The target is a SpoVT-AbrB domain-containing protein, or possibly one domain of it. The site is a mostly helical surface with an adjoining loop, where hydrophobic side chains lie among charged ones.

Target sequence: METRKANMIFGKAGGNASRNAYTCKVSVPKTWVDRMGLTHEQREIKLAFDGDRITIDRPEHSPVKHTPLASNQKIRRFALLWMQMYKNHASTPDFYFEDVSFVGEGLADLGFEMDCGESFKAAFPNCNLGDCEAWKRIVNQIDSVPLLGDAIFSQWRYWNHWSNAPMEEADFEWFVLAFSRLAELAA

Starting nanobody (VHH): QVQLVESGGGLVQAGGSLRLSCAASGFDISPDLMGWYRQAPGKQRELVAVIYSGGSTKYADFVKGRFTISRGNAKNTVYLQMNSLSVEDTAVYYCATVQLNIERETLTKYWGQGTQVTVSS

Modelled complex:
């Protein structure tokens, strides 16, 4: 998890806004914005407020065209690479795989979508996404490259953006299993 | 035979710039990851920057926007543009690649011999 100190920036609302309307801004590191997949062309975000915390997310549904899926050959090589990276996450300090932040960019480049919850919930309505043993049983039942890749992307998003806890060995094993299955389907 | 050849190291004054180059040869296909590591005396080797075959990059926190990793046109060459250098950047810089062997189900890391970067105050 990366953290930064920042100041809220208060400014007057533009145009003919109400007399006491103010804009509130915070400067967000560009590398964080880039890793979320936001661009000038796809700059919409979702804000959520729970009374204490403001959360910034990508929209639940992207309104922009999705990249067509890459070839099975490219998907298979990507899946095998990251299966091995997750499998070797505790290797030597000079190649330590704690920060998998750019795996999501690779999944997006292959054409997978982070917002797959509707299709996944329809296909697997009883799956608890936080239960690694339930996930292990489900992964082998997924016979669709698009669905499995989207599920991996959604799980990556959870760990990269929502979880406050570090990944445990079972979480790494899940990604090993999922990428192994993706490589099998893309063969 | 796989070979990694680094160049561009040397002596530079604080605030200066250097550009490191690494050419990788002997691969059947482009390496899956290419990057730079460094090792200062008495310290462990640490990641500086890495670039994935799809173009995505990662930098160590100490880089703080001063360094830029990029690929050459052939994609078997990687560069590290190092700006605003300080004494703390003094180290041997190693080029590294990672290649997947599908048949053996293994990752192989290849290391260059290193190039010395020395930043004087």
């Amino acid at each position: 998890m990366e953290t930064r100190k920042a100041n809220m920036i208060f400014g007057k609302a533009g145009g003919n806004a109400s007399r006491n309307a103010y804009t509130c801004k915070v400067s967000v590191p560009k590398t964080w914005v880039d890793r979320m997949g936001l661009t000038h062309e796809q700059r919409e975000i979702k804000l959520a407020f729970d009374g204490d915390r403001i959360t910034i997310d990508r929209p639940e549904h992207s309104p922009v065209k999705h990249t067509p899926l890459a070839s099975n050959q490219k998907i298979r090589r990507f899946a095998l690479l990251w299966m091995q990276m997750y499998k070797n996450h505790a290797s030597t300090p000079d190649f330590y795989f704690e920060d998998v932040s750019f795996v999501g960019e690779g999944l997006a480049d292959l054409g997978f979508e982070m917002d797959c919850g509707e299709s996944f919930k329809a296909a697997f309505p009883n799956c608890n996404l936080g239960d690694c043993e339930a996930w292990k049983r489900i992964v082998n039942q997924i016979d669709s490259v698009p669905l499995l890749g989207d599920a991996i992307f959604s799980q990556w998003r959870y760990w990269n953006h929502w979880s406050n806890a570090p990944m445990e060995e079972a979480d790494f094993e899940w990604f090993v299993l999922a990428f192994s299955r993706l490589a099998e389907l893309a063969a | 035979q796989v070979q990694l050849v680094e160049s561009g190291g040397g002596l530079v004054q604080a605030g200066g710039s250097l550009r490191l180059s690494c050419a990788a040869s002997g691969f059947d296909i482009s390496p899956d990851l290419m990057g730079w590591y460094r090792q200062a005396p008495g310290k462990q080797r640490e990641l500086v920057a890495v670039i994935y075959s799809g173009g995505s990059t990662k930098y160590a926190d100490f880089v703080k926007g001063r360094f830029t990793i990029s690929r050459g046109n052939a994609k078997n060459t990687v560069y590290l543009q190092m700006n605003s250098l300080s004494v703390e950047d003094t180290a041997v810089y190693y080029c590294a690649t990672v290649q997947l062997n599908i048949e053996r189900e293994t990752l192989t890391k290849y290391w260059g011999q290193g190039t010395q970067v020395t930043v004087s105050s």

All structures here are computed, and every verdict on binding comes from a prediction of interface quality, with nothing measured. Residues are numbered sequentially along each chain, without an antibody numbering scheme.

At the start, the binder's CDR3 lies along the target helix running through Arg77, Leu80, Gln84 and Met85. CDR1 meets target Arg77 and Leu81, CDR2 gathers around target Phe102, and the framework reaches target Asp94 and Phe95.

## Design 1: E105V

The binder's Glu105, in CDR3, hydrogen-bonds to target Gln84 through its backbone. Mutant E105V; predicted target binding enhanced. Valine keeps that bond and also packs against Gln84, so the gain probably comes from a compact nonpolar side chain settling onto the helix. This becomes the working design.

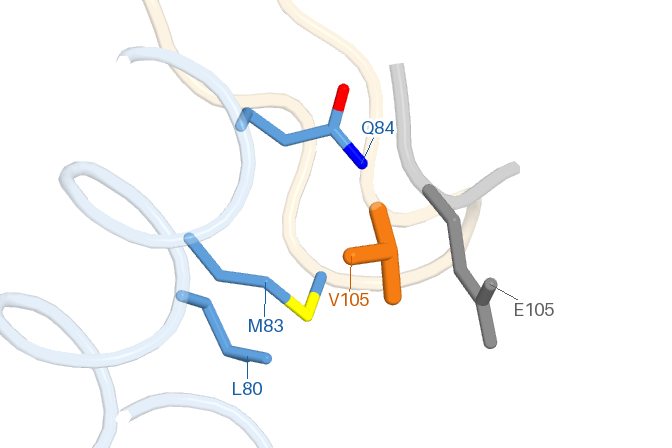
E105V near target Leu80, Met83 and Gln84, with the old side chain gray, the new one orange and target residues blue. In every panel, a dashed line is a polar contact in that particular model; some don't hold up in repeat predictions, and the text doesn't count them.

## Design 2: L107G

Leu107 in CDR3 rests against target Gln84 and Met85. With L107G, the predicted affinity of the binder for the target falls sharply. No reliable bound arrangement emerges. Glycine removes the packing side chain and may also loosen the loop. Leu107 stays.

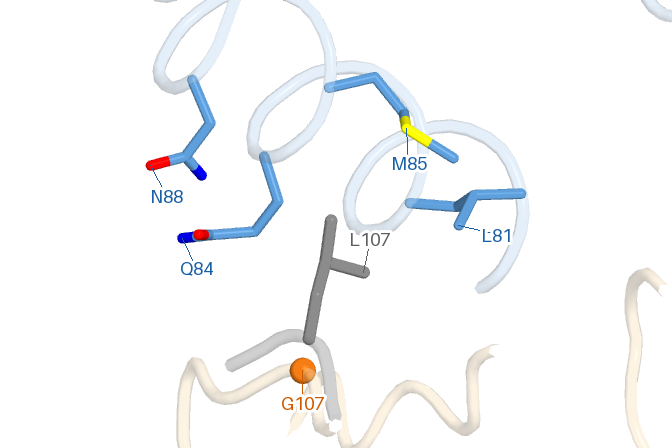
L107G laid onto the earlier design's pose, beside target Leu81, Gln84, Met85 and Asn88.

## Design 3: I102V

Ile102 in CDR3 contacts target Leu80. In this model, I102V appears to leave the binder about as good at binding the target as before. Valine only grazes target Arg76, Arg77 and Leu80, which suggests that the isoleucine's packing contributes little. The mutation is not kept.

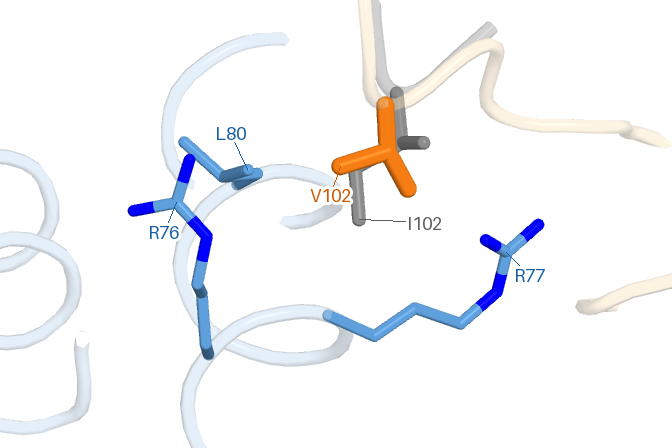
I102V with target Arg76, Arg77 and Leu80.

## Design 4: D32G, L100A, V105L

Asp32 in CDR1 forms a salt bridge with target Arg77 and touches Leu81. In CDR3, Leu100 lies against target Arg77, Leu80 and Leu81, with a backbone hydrogen bond to Arg77, while Val105 holds target Gln84. On this prediction, D32G, L100A and V105L together would make binding much weaker. The binder cannot be placed with confidence. Losing both a charge pair and leucine packing is a plausible cause, though the three effects cannot be separated. None is kept.

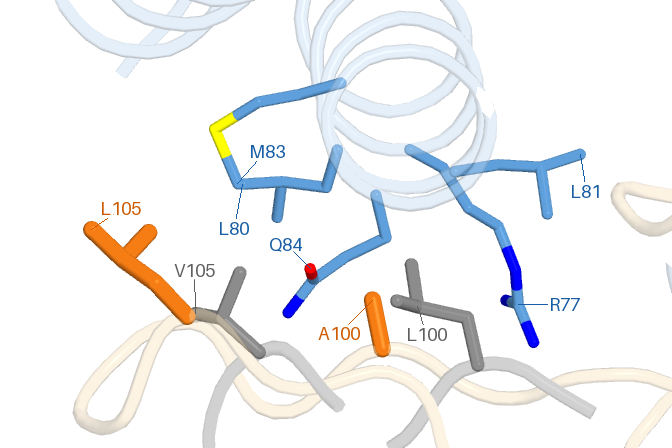
V105L and L100A with target Arg77, Leu80, Leu81, Met83 and Gln84.

## Design 5: Y52R, S56F, K58V

In CDR2, Tyr52 contacts target Phe78 and Phe102, Ser56 touches target Glu105, and Lys58 lies on target Phe102 while pairing with Asp99. My guess from the prediction is that Y52R, S56F and K58V together weaken binding severely. The model finds no convincing complex. The packing around target Phe102 may be disrupted, but no single mutation can be blamed. The working design stands.

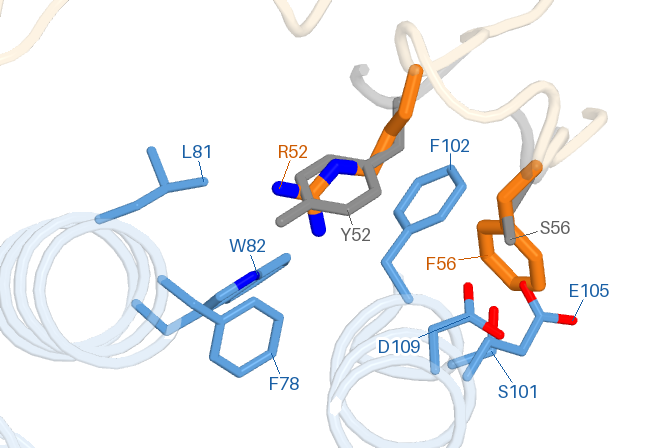
Y52R and S56F laid onto the earlier design's pose, with target residues including Phe78, Phe102, Glu105 and Asp109.

## Design 6: L100K

Leu100 in CDR3 sits among target Arg77, Leu80 and Leu81. Honestly, the L100K mutant looks like a large step backward in the model. Its placement on the target is uncertain. Lysine would bring a positive charge next to an arginine and two leucines, likely a poor match for both kinds of neighbor. Leu100 stays.

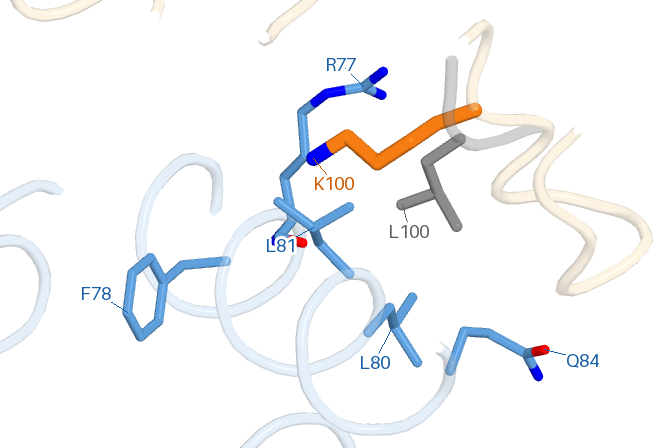
L100K laid onto the earlier design's pose, among target Arg77, Phe78, Leu80, Leu81 and Gln84.

## Design 7: D32W, V50Y, K58H

Asp32 in CDR1 pairs with target Arg77. Val50 and Lys58 in CDR2 both touch target Phe102, and the lysine also pairs with target Asp99. Mutant D32W, V50Y, K58H; predicted target binding greatly diminished. There is no dependable structure to inspect. Two salt bridges are given up and two bulky rings may crowd the interface, and either could account for the loss. The set is dropped.

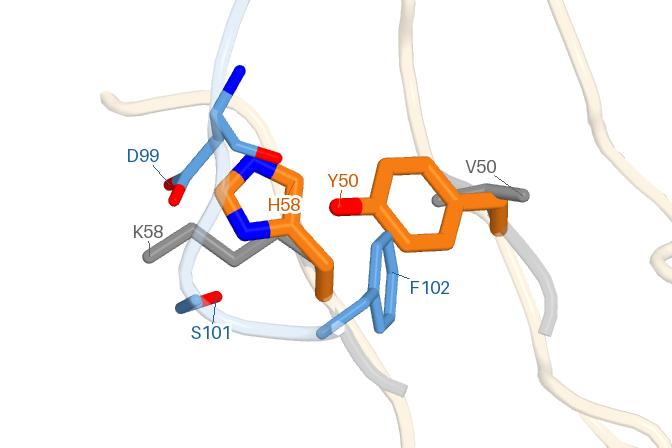
K58H and V50Y laid onto the earlier design's pose, near target Asp99, Ser101 and Phe102.

## Design 8: I29Q

Ile29 in CDR1 only brushes target Arg77. With I29Q, the computed affinity stays about where it was. Glutamine hydrogen-bonds to Arg77, and binder Leu33 gains contact with target Phe102. The added contacts bring no clear benefit, perhaps because a hydrogen bond at the rim merely replaces one to water. Ile29 stays.

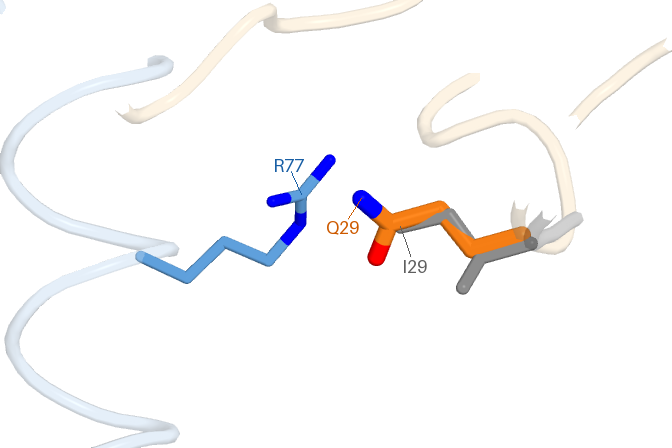
I29Q beside target Arg77.

## Design 9: K58Y, Q99M, I102E

Lys58 in CDR2 contacts target Asp99 and Phe102. In CDR3, Gln99 grazes target Arg77 and Ile102 rests on target Leu80. In this model, K58Y, Q99M and I102E appear to leave the binder better at binding the target.

Tyr58 gives up the salt bridge to target Asp99 and spreads across target Ser101, Phe102 and Glu105. Glu102 forms a salt bridge with target Arg77, which Met99 hardly reaches. Elsewhere, binder Leu33 gains target Leu81 and Phe102, Tyr52 hydrogen-bonds to the target Phe102 backbone, and Val98 loses target Phe95. The broad ring and the new charge pair are both plausible contributors. All three mutations enter the working design.

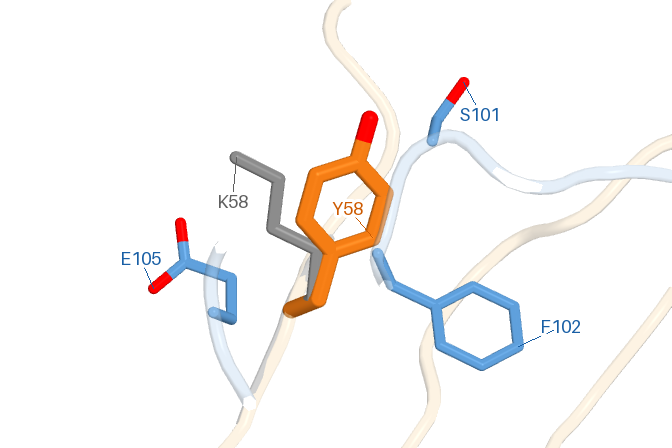
K58Y with target Ser101, Phe102 and Glu105, the old binder laid onto the new pose.

## Design 10: Y58R

Tyr58 in CDR2 covers target Ser101, Phe102 and Glu105. On this prediction, Y58R would make binding weaker. Arginine pairs with target Asp99, hydrogen-bonds to Ser101 and still touches Phe102. However, binder Leu33 and Leu47 lose their contacts with that phenylalanine, and Tyr52 loses its bond to the backbone there. Tyrosine seems to support the surrounding cluster in a way that added polar contacts do not replace, and it stays.

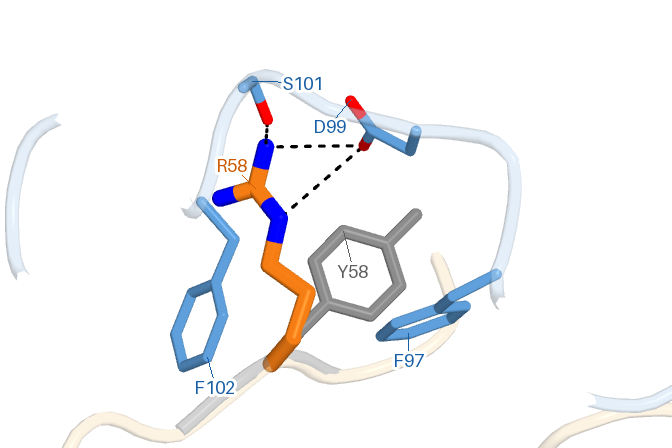
Y58R with target Phe97, Asp99, Ser101 and Phe102, the old binder laid onto the new pose.

## Design 11: P31L

Pro31 in CDR1 has no consistent contact with the target. My guess, going by the model, is that P31L weakens binding greatly. No well-defined complex results, and the contacts do not explain why. Proline may hold CDR1 in a shape that positions its neighbors. Pro31 stays.

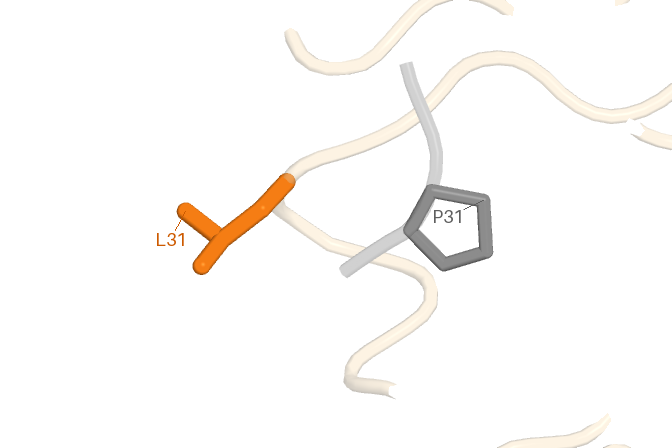
P31L laid onto the earlier design's pose, with no target residue close enough to draw.

## Design 12: L100W

Leu100 in CDR3 still contacts target Arg77, Leu80 and Leu81. The L100W mutant honestly looks like a major setback for predicted binding. The model cannot settle on a bound position. Tryptophan is hydrophobic but probably too large for this spot, so shape appears to matter as well as polarity. The mutation is dropped.

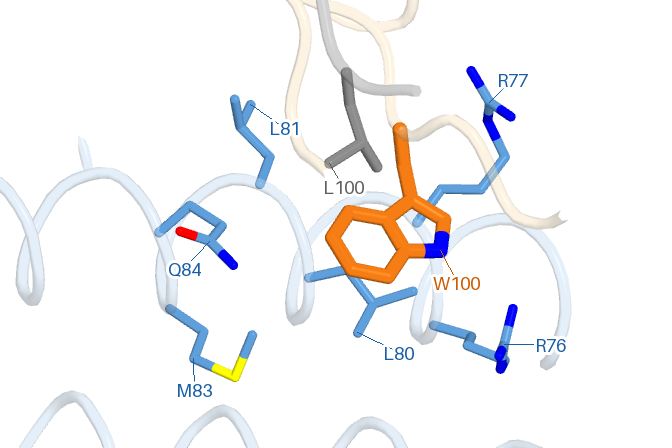
L100W with target Arg76, Arg77, Leu80, Leu81, Met83 and Gln84.

## Design 13: L33I, M99Q, L107V

Leu33 in CDR1 touches target Leu81 and Phe102. In CDR3, Met99 skims target Arg77, and Leu107 lies on target Leu81, Gln84 and Met85. Mutant L33I, M99Q, L107V; predicted target binding enhanced.

Ile33 now sits against target Leu81 and Trp82, Val107 keeps target Leu81 and Gln84, and the restored Gln99 makes no lasting contact. Binder Asp32 leaves target Arg77 and Leu81 to pair with Lys74, which also brings it near the like charge of target Asp109. Binder Tyr52 trades target Phe78 for Glu105. The two beta-branched side chains may seat the binder more snugly on the helix, though neither is tested alone. This becomes the working design.

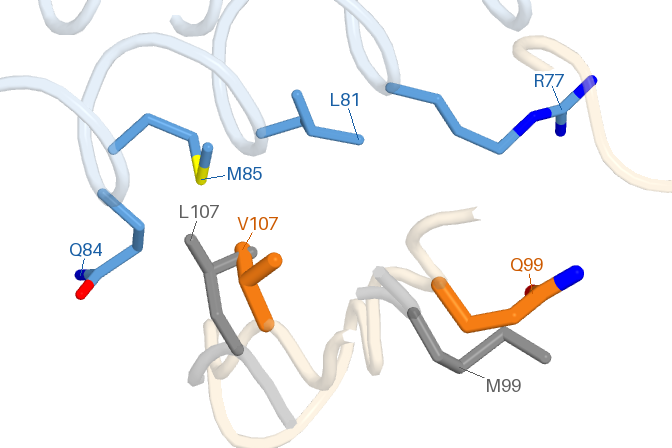
L107V and M99Q with target Arg77, Leu81, Gln84 and Met85.

## Design 14: V50A, Y58R, V107I

Val50 and Tyr58 in CDR2 share target Phe102, and Val107 in CDR3 contacts target Leu81 and Gln84. With V50A, Y58R and V107I, the modelled affinity falls steeply.

Ala50 loses target Phe102 and scarcely reaches Phe97. Arg58 hydrogen-bonds to target Ser101 and lies along Phe102 and Glu105, Ile107 adds target Met85, and binder Asp32 loses target Lys74. New framework contacts with target Phe95 and Phe97 do not compensate. Thinner packing around target Phe102 is a likely cause, consistent with Y58R alone in design 10. None is kept.

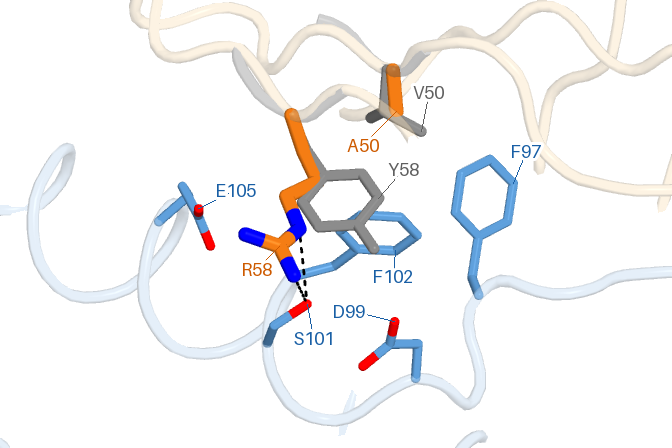
Y58R and V50A with target Phe97, Asp99, Ser101, Phe102 and Glu105, the old binder laid onto the new pose.

## Design 15: Y52T, Y58K, V107I

Tyr52 in CDR2 hydrogen-bonds to the target Phe102 backbone and covers target Phe102, Glu105, Gly106 and Asp109. Nearby Tyr58 spans target Ser101, Phe102 and Glu105, and Val107 in CDR3 meets target Leu81 and Gln84. In this model, Y52T, Y58K and V107I appear to leave the binder far worse at binding the target.

Thr52 makes only a hydrogen bond to target Asp109, Lys58 keeps target Phe102 and Glu105, and Ile107 exchanges target Leu81 for Met85. Binder Asp32 and Ser53 both release target Lys74. Removing two aromatic rings probably costs much of the CDR2 packing, although V107I may contribute. The working design is unchanged.

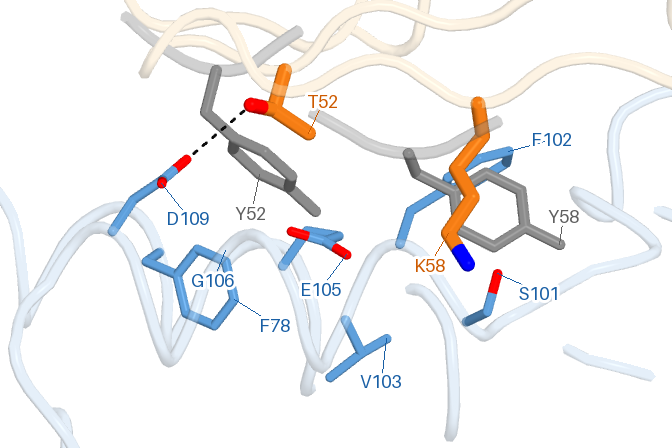
Y52T and Y58K with target residues including Ser101, Phe102, Glu105, Gly106 and Asp109.

## Design 16: S53V

Ser53 in CDR2 hydrogen-bonds to target Lys74. On this prediction, S53V would weaken binding. Valine makes only a glancing contact with target Asp109, and binder Asp32 switches from target Lys74 back to Arg77. The serine hydroxyl likely helps hold the lysine in a small polar network that valine cannot join. Ser53 stays.

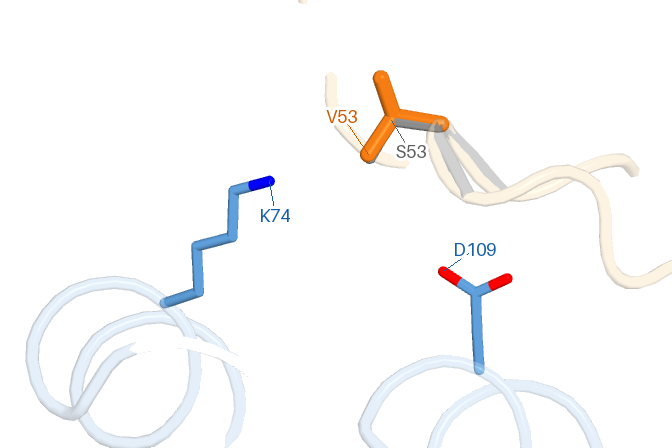
S53V with target Lys74 and Asp109.

## Design 17: S53K

The same CDR2 serine, partner to target Lys74, becomes lysine. My guess from the computed result is that S53K weakens binding drastically. No trustworthy placement is found. A long, positive side chain would probably crowd and repel Lys74 as well as forfeit the hydrogen bond. The serine is retained.

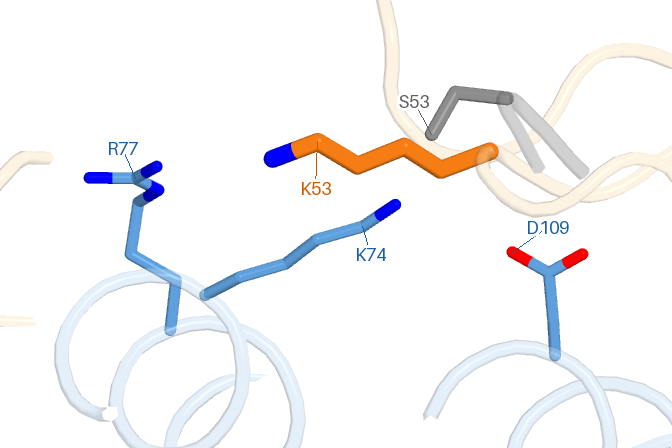
S53K laid onto the earlier design's pose, near target Lys74, Arg77 and Asp109.

## Design 18: L100W

In the current working design, Leu100 in CDR3 rests on target Arg77 and Leu80. Honestly, the L100W mutant looks like a large step backward in this prediction too. The binder shifts, and tryptophan lies on target Leu80 and Gln84. Binder Asp32 loses its salt bridge to target Lys74 and Glu102 loses its packing against target Arg77, while Val50 picks up target Phe97. The large ring seems to push the binder out of register. Leu100 stays.

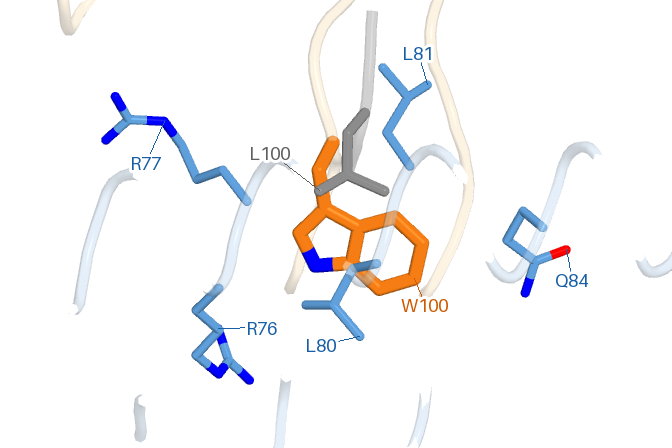
L100W with target Arg76, Arg77, Leu80, Leu81 and Gln84.

## The final design

Design 13 is the best overall, and its predicted binding is far better than that of the start, with a confidently modelled interface. It carries L33I, K58Y, I102E, E105V and L107V.

Final sequence: QVQLVESGGGLVQAGGSLRLSCAASGFDISPDIMGWYRQAPGKQRELVAVIYSGGSTYYADFVKGRFTISRGNAKNTVYLQMNSLSVEDTAVYYCATVQLNEERVTVTKYWGQGTQVTVSS

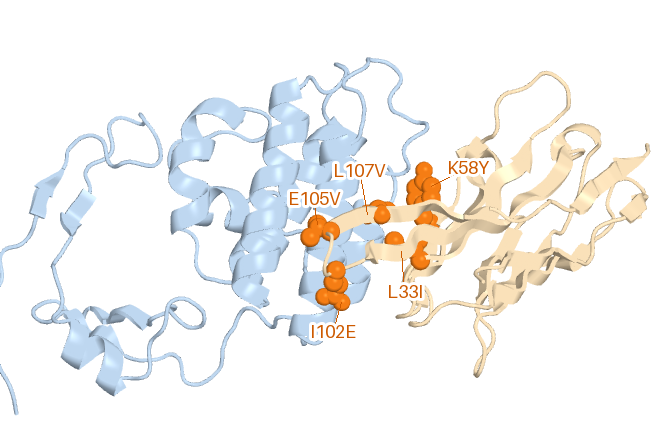
The whole final complex, with the target pale blue, the binder pale orange and the side chains that differ from the start as orange spheres.

## What this target wants

Along the helix bearing target Leu80, Leu81, Trp82 and Gln84, the predictions favor moderately sized aliphatic side chains: binder Ile33, Val98, Leu100, Val105 and Val107. Leucine is preferred at position 100, where both lysine and tryptophan fare badly.

Around target Phe102, they favor aromatic packing from binder Tyr52 and Tyr58, supported by Leu47 and Val50. Tyrosine at position 58 outranks arginine even when the arginine forms a salt bridge.

At the charged edge, the favored design pairs binder Glu102 with target Arg77, and binder Asp32 and Ser53 with target Lys74. The backbone of binder Gly54, Gly55 and Ser56 hydrogen-bonds to target Asp109. Of these interactions, only that of the small, polar Ser53 is tested by single mutations.

The predictions argue against placing lysine at binder positions 53 or 100, beside the target's positive charges, and against stripping the side chain from position 107. They also disfavor thinning the cluster around target Phe102, or swapping binder Pro31 for leucine, even though that proline has no steady contact with the target.